The site on this helix-turn-helix transcriptional regulator posed a mixed chemical problem: a binder had to meet acidic side chains and the exposed backbone of a loop while also covering nonpolar residues next to them. The starting binder was a nanobody (VHH). All structures and outcomes were computed rather than measured, with the effect of each swap judged from how a predictive model rated the interface.

Target sequence: MLDFWLNVKERLDDNDISQKELAAAINESYNTLQSWITKDRLPNAEQAVNIARVLKTSVEYLVTKKDLNFKKDNSRTIALLEQAIESLR

Starting nanobody: EVQLVESGGGLVQTGDSLRLSCAASGSDSNLDKVAWFRQAPGKQRELVARVRHNGRLEYADFAKVRFTISRDTAKQTVYLQMSSLRPEDTAVYYCAVKQLLEYYWGQGTQVTVSS

Co-folded model of the target and the binder:
């Protein structure tokens, strides 16, 4: 399983959030979210940002388990998304 | 937004039983993840009991034998049945509902246990 989904699952468990709750919060069906997880497919960049926002974390943290030491802002988030997409190719 | 109103607190004697109630209302009143917390003077708020999203019940060690959390979804009400009360159970008891990362709290109800 990709580190992204492992880290998402860990954060859901730590915060007592179901996958159904996450799907609803990102405006996806539960079946769609389940399909991503069971087929081990990363979400697209927009979906990854939505998951990170719901879980009050960054896409970088979900991919790498690391927080950057820089201030969090939208430009940092965009750069991390591009990096995550590139690592999947 | 969910709104929570606790009731049933009061002054009781050591060994007594007491049932706390928490009425939930509002457009987002989902009772899948409910909890009771308590806060004694000068202490941090602590978990007493909760229902996890998978239905599992979790109790603090001091509560495992003496307290029972339950809910009636038809009445939108959460309960805490407390038995064998002791002076150290004296606290403000808070009902809480968790949605995603956020807890929504009631105003609390005072429970005072005299010796």

Residues are numbered sequentially along each chain, not by an antibody scheme. In the starting model, the nanobody's Lys33 (CDR1), Arg52 and His53 (CDR2) gathered around the target's loop residue Asp16, with salt bridges from Lys33 to Glu21 and from Arg52 to Asp13 and Asp16. In CDR3, Lys98 hydrogen-bonded to the backbone of the target's Asn15, while Leu100 and Leu101 supplied nonpolar contact. This design served as the current lead until a variant displaced it.

L100I was expected to hurt. Leu100 had rested against the target's Glu21, Ala25 and Val54, with its backbone hydrogen-bonded to Glu21, but the isoleucine variant could not be placed reliably. Branching closer to the main chain may have fitted this surface poorly.

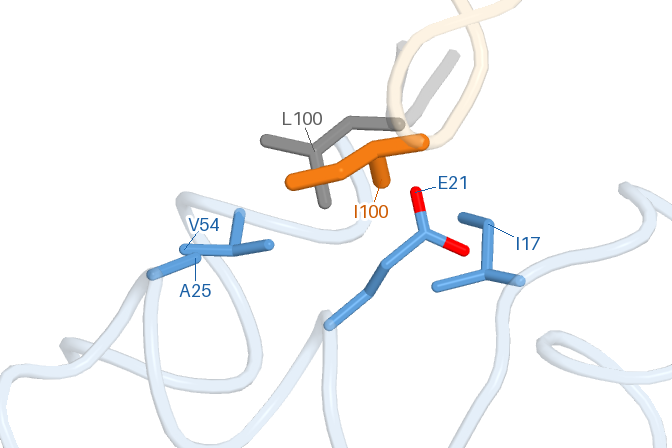
L100I laid onto the earlier pose near target Ile17, Glu21, Ala25 and Val54, with the old side chain gray, the new one orange and target residues blue. These views use one predicted model apiece and draw its polar contacts as dashes; a bond that most other predictions lack is treated as absent in the text.

D32V, in CDR1, was computed to be neutral. Neither aspartate nor valine made lasting contact with the target, consistent with a position outside the interface.

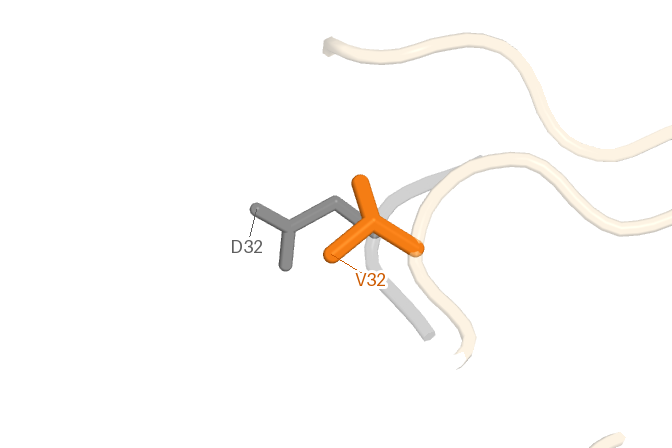
D32V, with no target residue close enough to be drawn.

The pair R52Y/L100M was computed to be strongly unfavorable. It removed the charge that Arg52 presented to the target's Asp13 and Asp16 and replaced Leu100 with a more flexible chain. No dependable binding geometry emerged, and neither swap could be blamed individually.

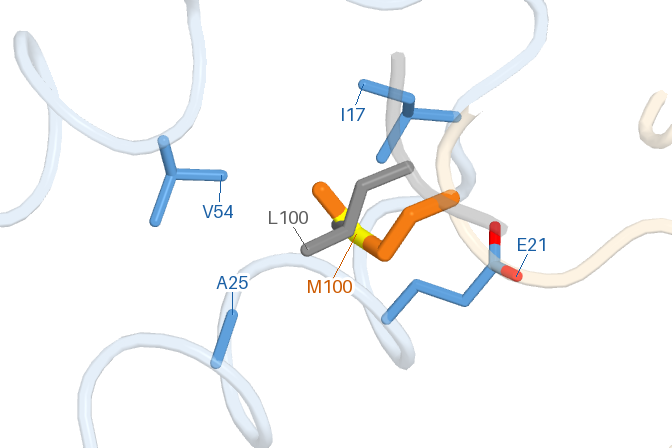
The L100M swap of this variant near target Ile17, Glu21, Ala25 and Val54.

H53Q was expected to hurt. Glutamine preserved the backbone hydrogen bond from His53 to the target's Asp16, stayed against Asp16 and Ser18, and added Ile17. In CDR3, however, Leu100 lost the target's Val54 and Leu101 lost Leu55, so the cost may have come from a shift elsewhere in the interface.

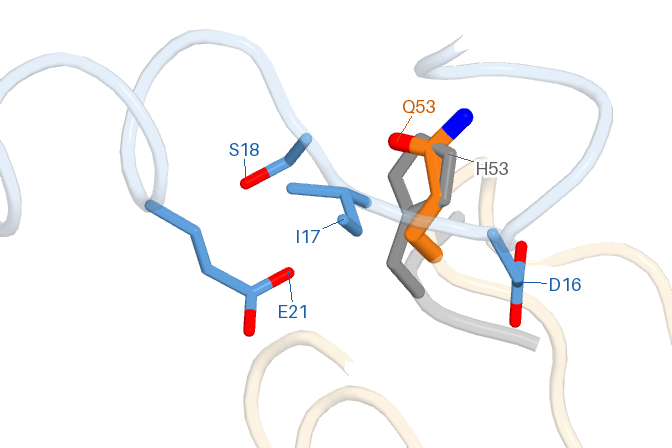
H53Q beside target Asp16, Ile17, Ser18 and Glu21.

For R52M, the computed effect was negligible. Methionine still lay against the target's Asp16 but gave up the salt bridges to Asp13 and Asp16 and the hydrogen bond to the Asp13 backbone. These ion pairs apparently contributed little, perhaps because water competes well for surface charges.

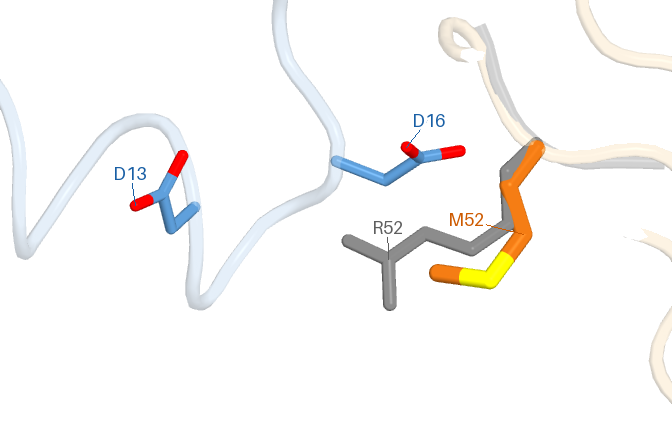
R52M beside target Asp13 and Asp16.

L100V was computed to be unfavorable, and the model settled on no clear arrangement of the complex. Valine is shorter than leucine and may not have reached the target's Ala25 and Val54. It also shares the β-branching of isoleucine, which had fared similarly.

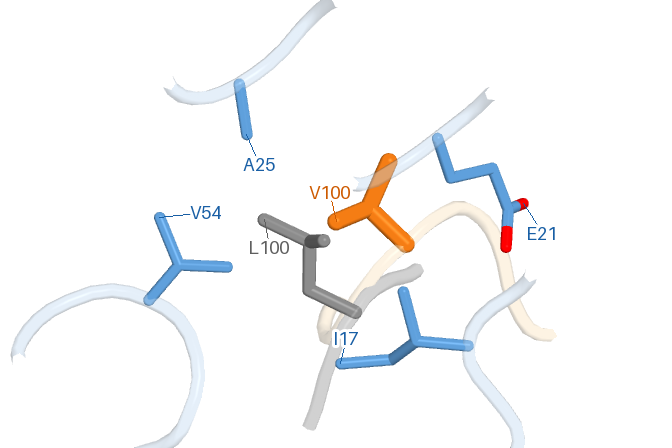
L100V near target Ile17, Glu21, Ala25 and Val54.

H53T was expected to make little difference. Threonine retained the contacts of histidine with the target's Asp16 and Ser18, including the hydrogen bond to Asp16. That bond came from the nanobody's main chain and so did not require an imidazole ring.

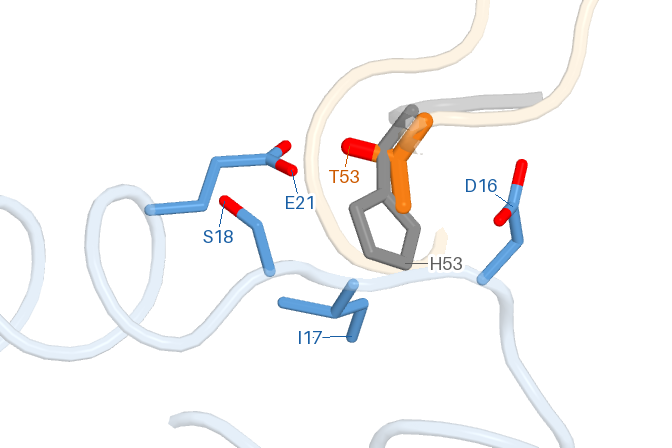
H53T beside target Asp16, Ile17, Ser18 and Glu21.

L100F was also computed to be neutral. The ring covered the target's Ile17, Ala25 and Val54, the backbone bond to Glu21 survived, and His53 gained contact with Asp13 and Ile17. Meanwhile, Leu101 came away from the target's Asn15, Leu55 and Lys56. Gains and losses plausibly cancelled, and Leu100 was retained.

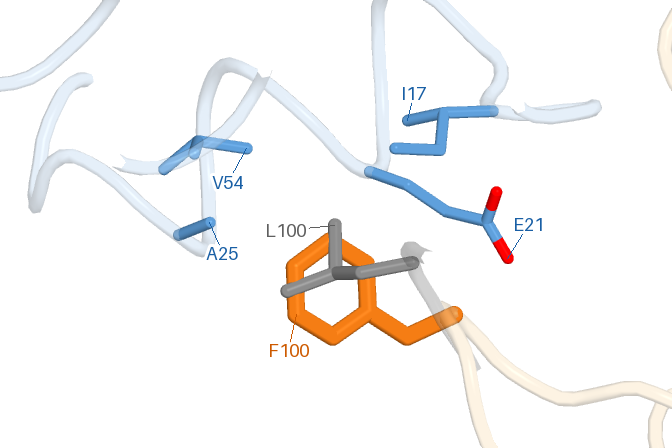
L100F beside target Ile17, Glu21, Ala25 and Val54.

Together, K98S/L100M were expected to hurt. The nanobody adopted a different pose, in which Ser98 lacked the hydrogen bond that lysine had made to the target's Asn15 backbone, and Met100 kept only its backbone bond to Glu21. Either the shortened polar chain or the lost nonpolar contact could have been responsible.

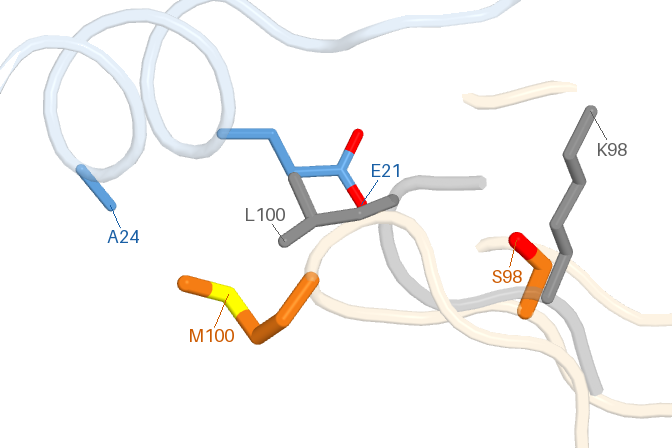
K98S/L100M near target Glu21 and Ala24, with the old binder laid onto the new pose.

A large unfavorable effect was computed for K98R/L100K. The placement of the nanobody became too uncertain for contacts to be assigned. Arginine conserved the charge at position 98, whereas Lys100 introduced one where leucine had met the target's Ala25 and Val54. That mismatch was a plausible cause, although it was not tested alone.

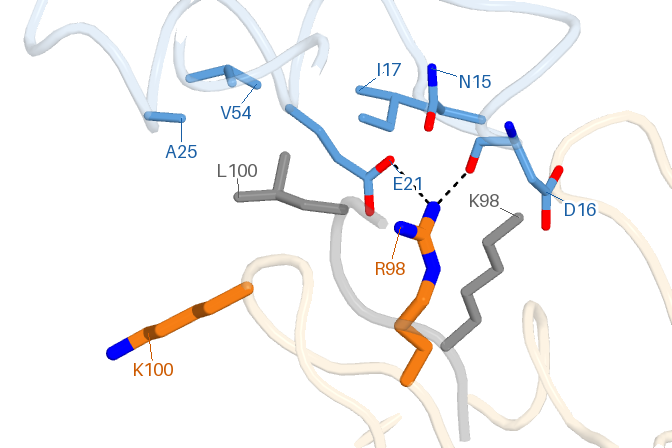
K98R/L100K near target Asn15, Asp16, Ile17, Glu21, Ala25 and Val54.

K33L/K98V was expected to hurt severely and yielded no credible model of the complex. The lysines had donated hydrogen bonds to the target's backbone at Asp16 and Asn15, respectively, and Lys33 had paired with Glu21. Hydrocarbon side chains can do neither, which probably explained the loss, though the share of each swap remained unknown.

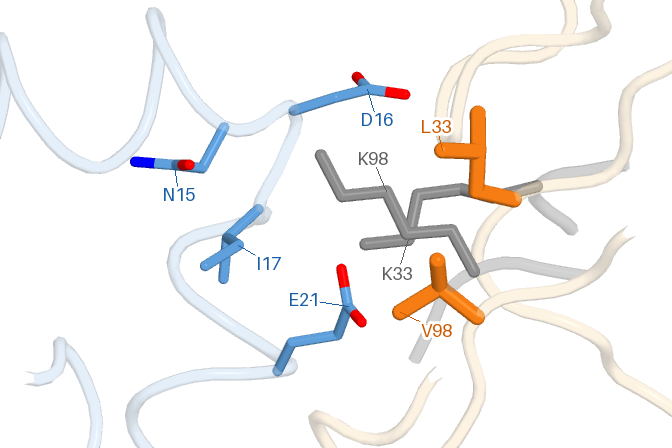
K33L/K98V laid onto the earlier pose near target Asn15, Asp16, Ile17 and Glu21.

The CDR3 pair L100P/L101V was computed to be unfavorable, with the binding geometry left unresolved. Proline lacks the amide hydrogen that position 100 probably offered to the target's Glu21. Valine also shortened a side chain that had spanned the target's Asn15, Ile17, Leu55 and Lys56, so both swaps may have contributed.

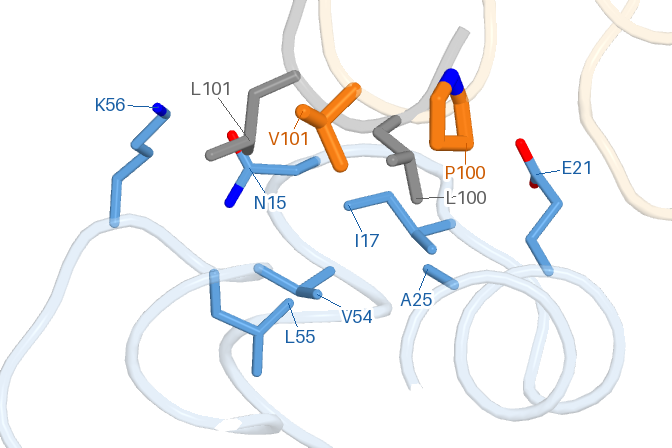
L100P/L101V laid onto the earlier pose near target Asn15, Ile17, Glu21, Ala25, Val54, Leu55 and Lys56.

H53N was expected neither to help nor to hurt. Asparagine kept the existing contacts with the target's Asp16 and Ser18 and added hydrogen bonds to the side chain and backbone of Asp16. The extra bonds brought no evident benefit, possibly because they merely replaced bonds to water.

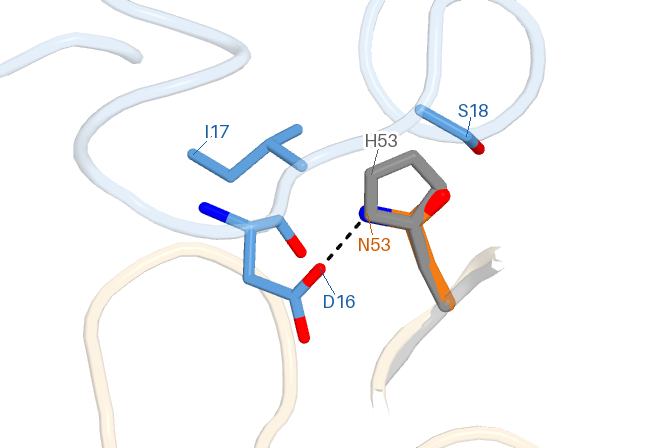
H53N beside target Asp16, Ile17 and Ser18, with the old binder laid onto the new pose.

L101P was computed to be highly unfavorable, and the nanobody could no longer be positioned with confidence. Proline probably could not match the reach of leucine toward the target's Asn15, Ile17, Leu55 and Lys56, and its constrained backbone may have distorted CDR3.

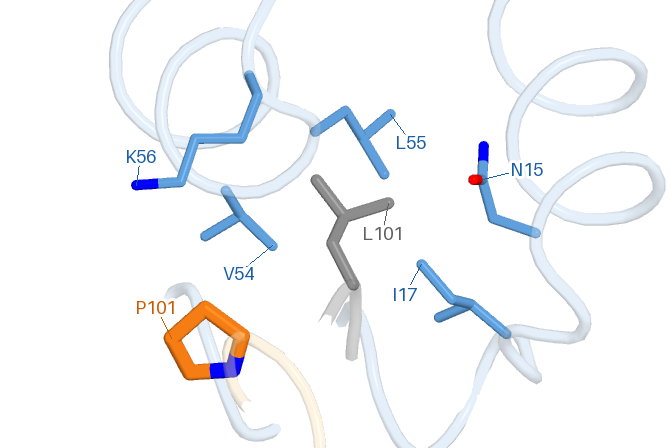
L101P laid onto the earlier pose near target Asn15, Ile17, Val54, Leu55 and Lys56.

L101Y was expected to help greatly, and the variant became the current lead. Tyrosine stayed against the target's Asn15, Ile17 and Lys56, relinquished Leu55 and formed a hydrogen bond to the Val54 backbone. Elsewhere, His53 gained a hydrogen bond to the target's Asp13 and contact with Ile17, while Leu100 lost Val54. The same His53 contacts had accompanied the neutral L100F, so the likelier explanation was tyrosine itself, whose ring could cover the surface while its hydroxyl reached a backbone carbonyl.

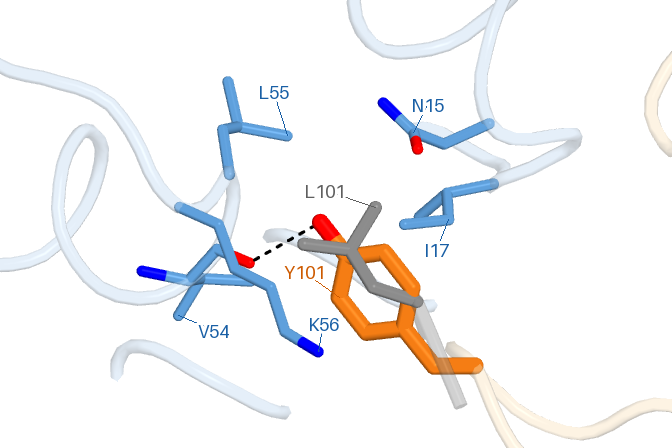
L101Y beside target Asn15, Ile17, Val54, Leu55 and Lys56.

Added to this lead, K98R was computed to be neutral. Arginine maintained the hydrogen bond to the target's Asn15 backbone and also engaged Asp16 through its backbone and a salt bridge. Lysine evidently sufficed and was kept. This tolerance pointed toward Lys100 as the problem in K98R/L100K, although the background had since changed.

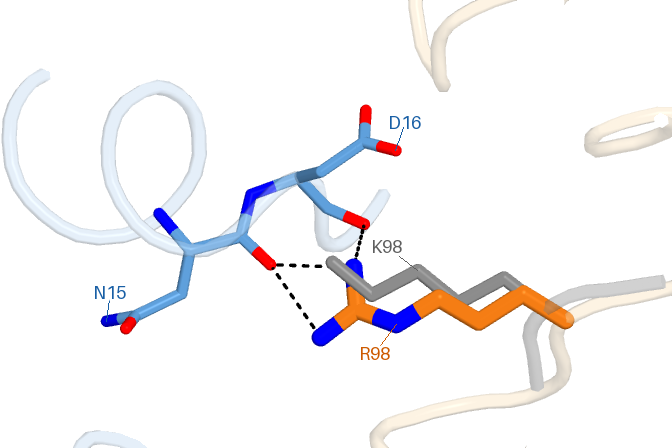
K98R beside target Asn15 and Asp16.

L100F/E102D was computed to be favorable, and both swaps joined L101Y in the current lead. With Tyr101 present, the Leu100 side chain had leaned only on the target's Ile17. Phenylalanine extended that contact to Ala25 and Val54 and preserved the backbone bond to Glu21, while Lys98 gained a hydrogen bond to the target's Asp16 backbone. CDR3 position 102 had no persistent target contact with either acid. Fuller nonpolar coverage was a reasonable explanation, but L100F had been neutral beside Leu101, and an indirect effect of Asp102 could not be excluded.

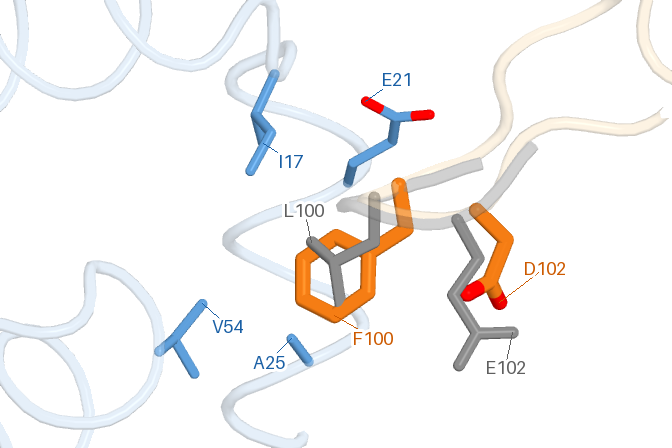
L100F/E102D near target Ile17, Glu21, Ala25 and Val54.

No appreciable change was expected from K33R/H53R, which was not carried forward. Arg33 reproduced the interactions of lysine with the target's Asp16 and Glu21. Arg53 gained a hydrogen bond to the Ile17 backbone but lost the contacts of histidine with Asp13. Arg52 also lost its salt bridge to Asp13, and Phe100 moved against Glu21. These exchanges appeared to balance.

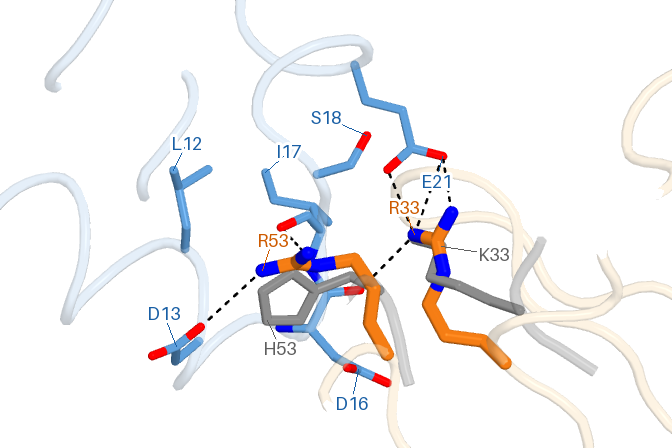
K33R/H53R near target Leu12, Asp13, Asp16, Ile17, Ser18 and Glu21.

F100W was expected to hurt substantially. Tryptophan touched the target's Ile17, Glu21, Ala25 and Val54, but the backbone hydrogen bond to Glu21 disappeared. His53 also lost the target's Asp13, and Lys98 lost its bond to the Asp16 backbone. The larger ring probably pushed the nanobody out of its polar contacts.

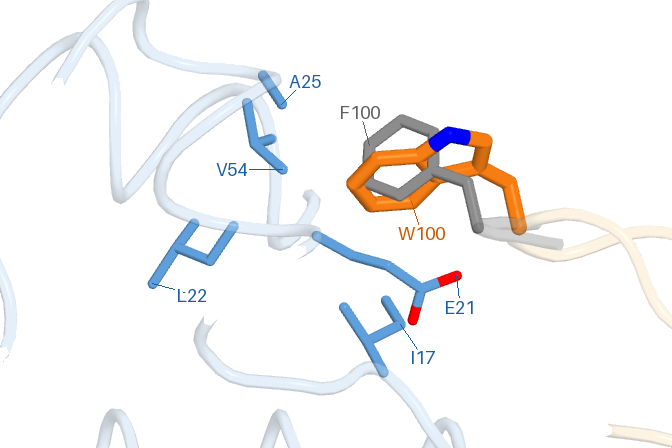
F100W beside target Ile17, Glu21, Leu22, Ala25 and Val54.

The best design overall carried L100F/L101Y/E102D. It was computed to be far more favorable than the starting nanobody, although its interface was modelled with only moderate confidence.

Final nanobody: EVQLVESGGGLVQTGDSLRLSCAASGSDSNLDKVAWFRQAPGKQRELVARVRHNGRLEYADFAKVRFTISRDTAKQTVYLQMSSLRPEDTAVYYCAVKQFYDYYWGQGTQVTVSS

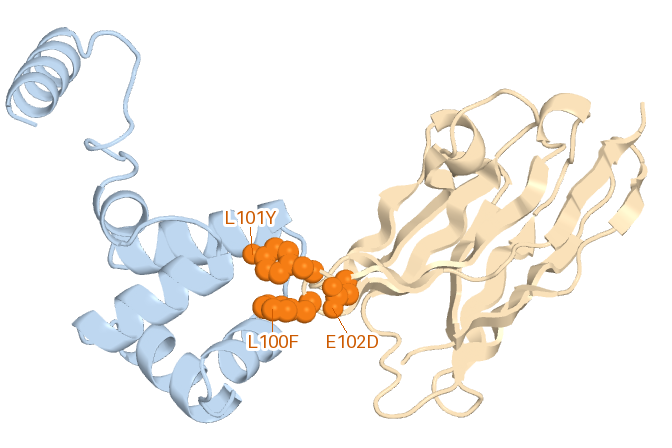
The final complex, with the target pale blue, the binder pale orange and the side chains that differ from the start as orange spheres.

The predictions favored a binder with neighboring aromatic residues in CDR3. Position 101 did best with tyrosine, lying against the target's Asn15, Ile17 and Lys56 and bonding to the Val54 backbone. Position 100 suited leucine or phenylalanine, with a main chain free to bond to Glu21. The best design used phenylalanine to cover Ile17, Ala25 and Val54, together with an Asp102 whose role was unresolved.

Around the target's Asn15, Asp16 and Glu21, the predictions favored long, positively charged hydrogen-bond donors at binder positions 33 and 98, where lysine and arginine both appeared acceptable. CDR2 was more permissive: position 52 accepted methionine, and position 53 accepted threonine or asparagine, though not glutamine. Extra polar bonds did not by themselves ensure a predicted gain. The swaps to avoid were β-branched residues or tryptophan at position 100, proline at 101, and nonpolar replacement of both lysines at once. Lysine, methionine and proline at position 100 were also suspect, but appeared only in paired swaps.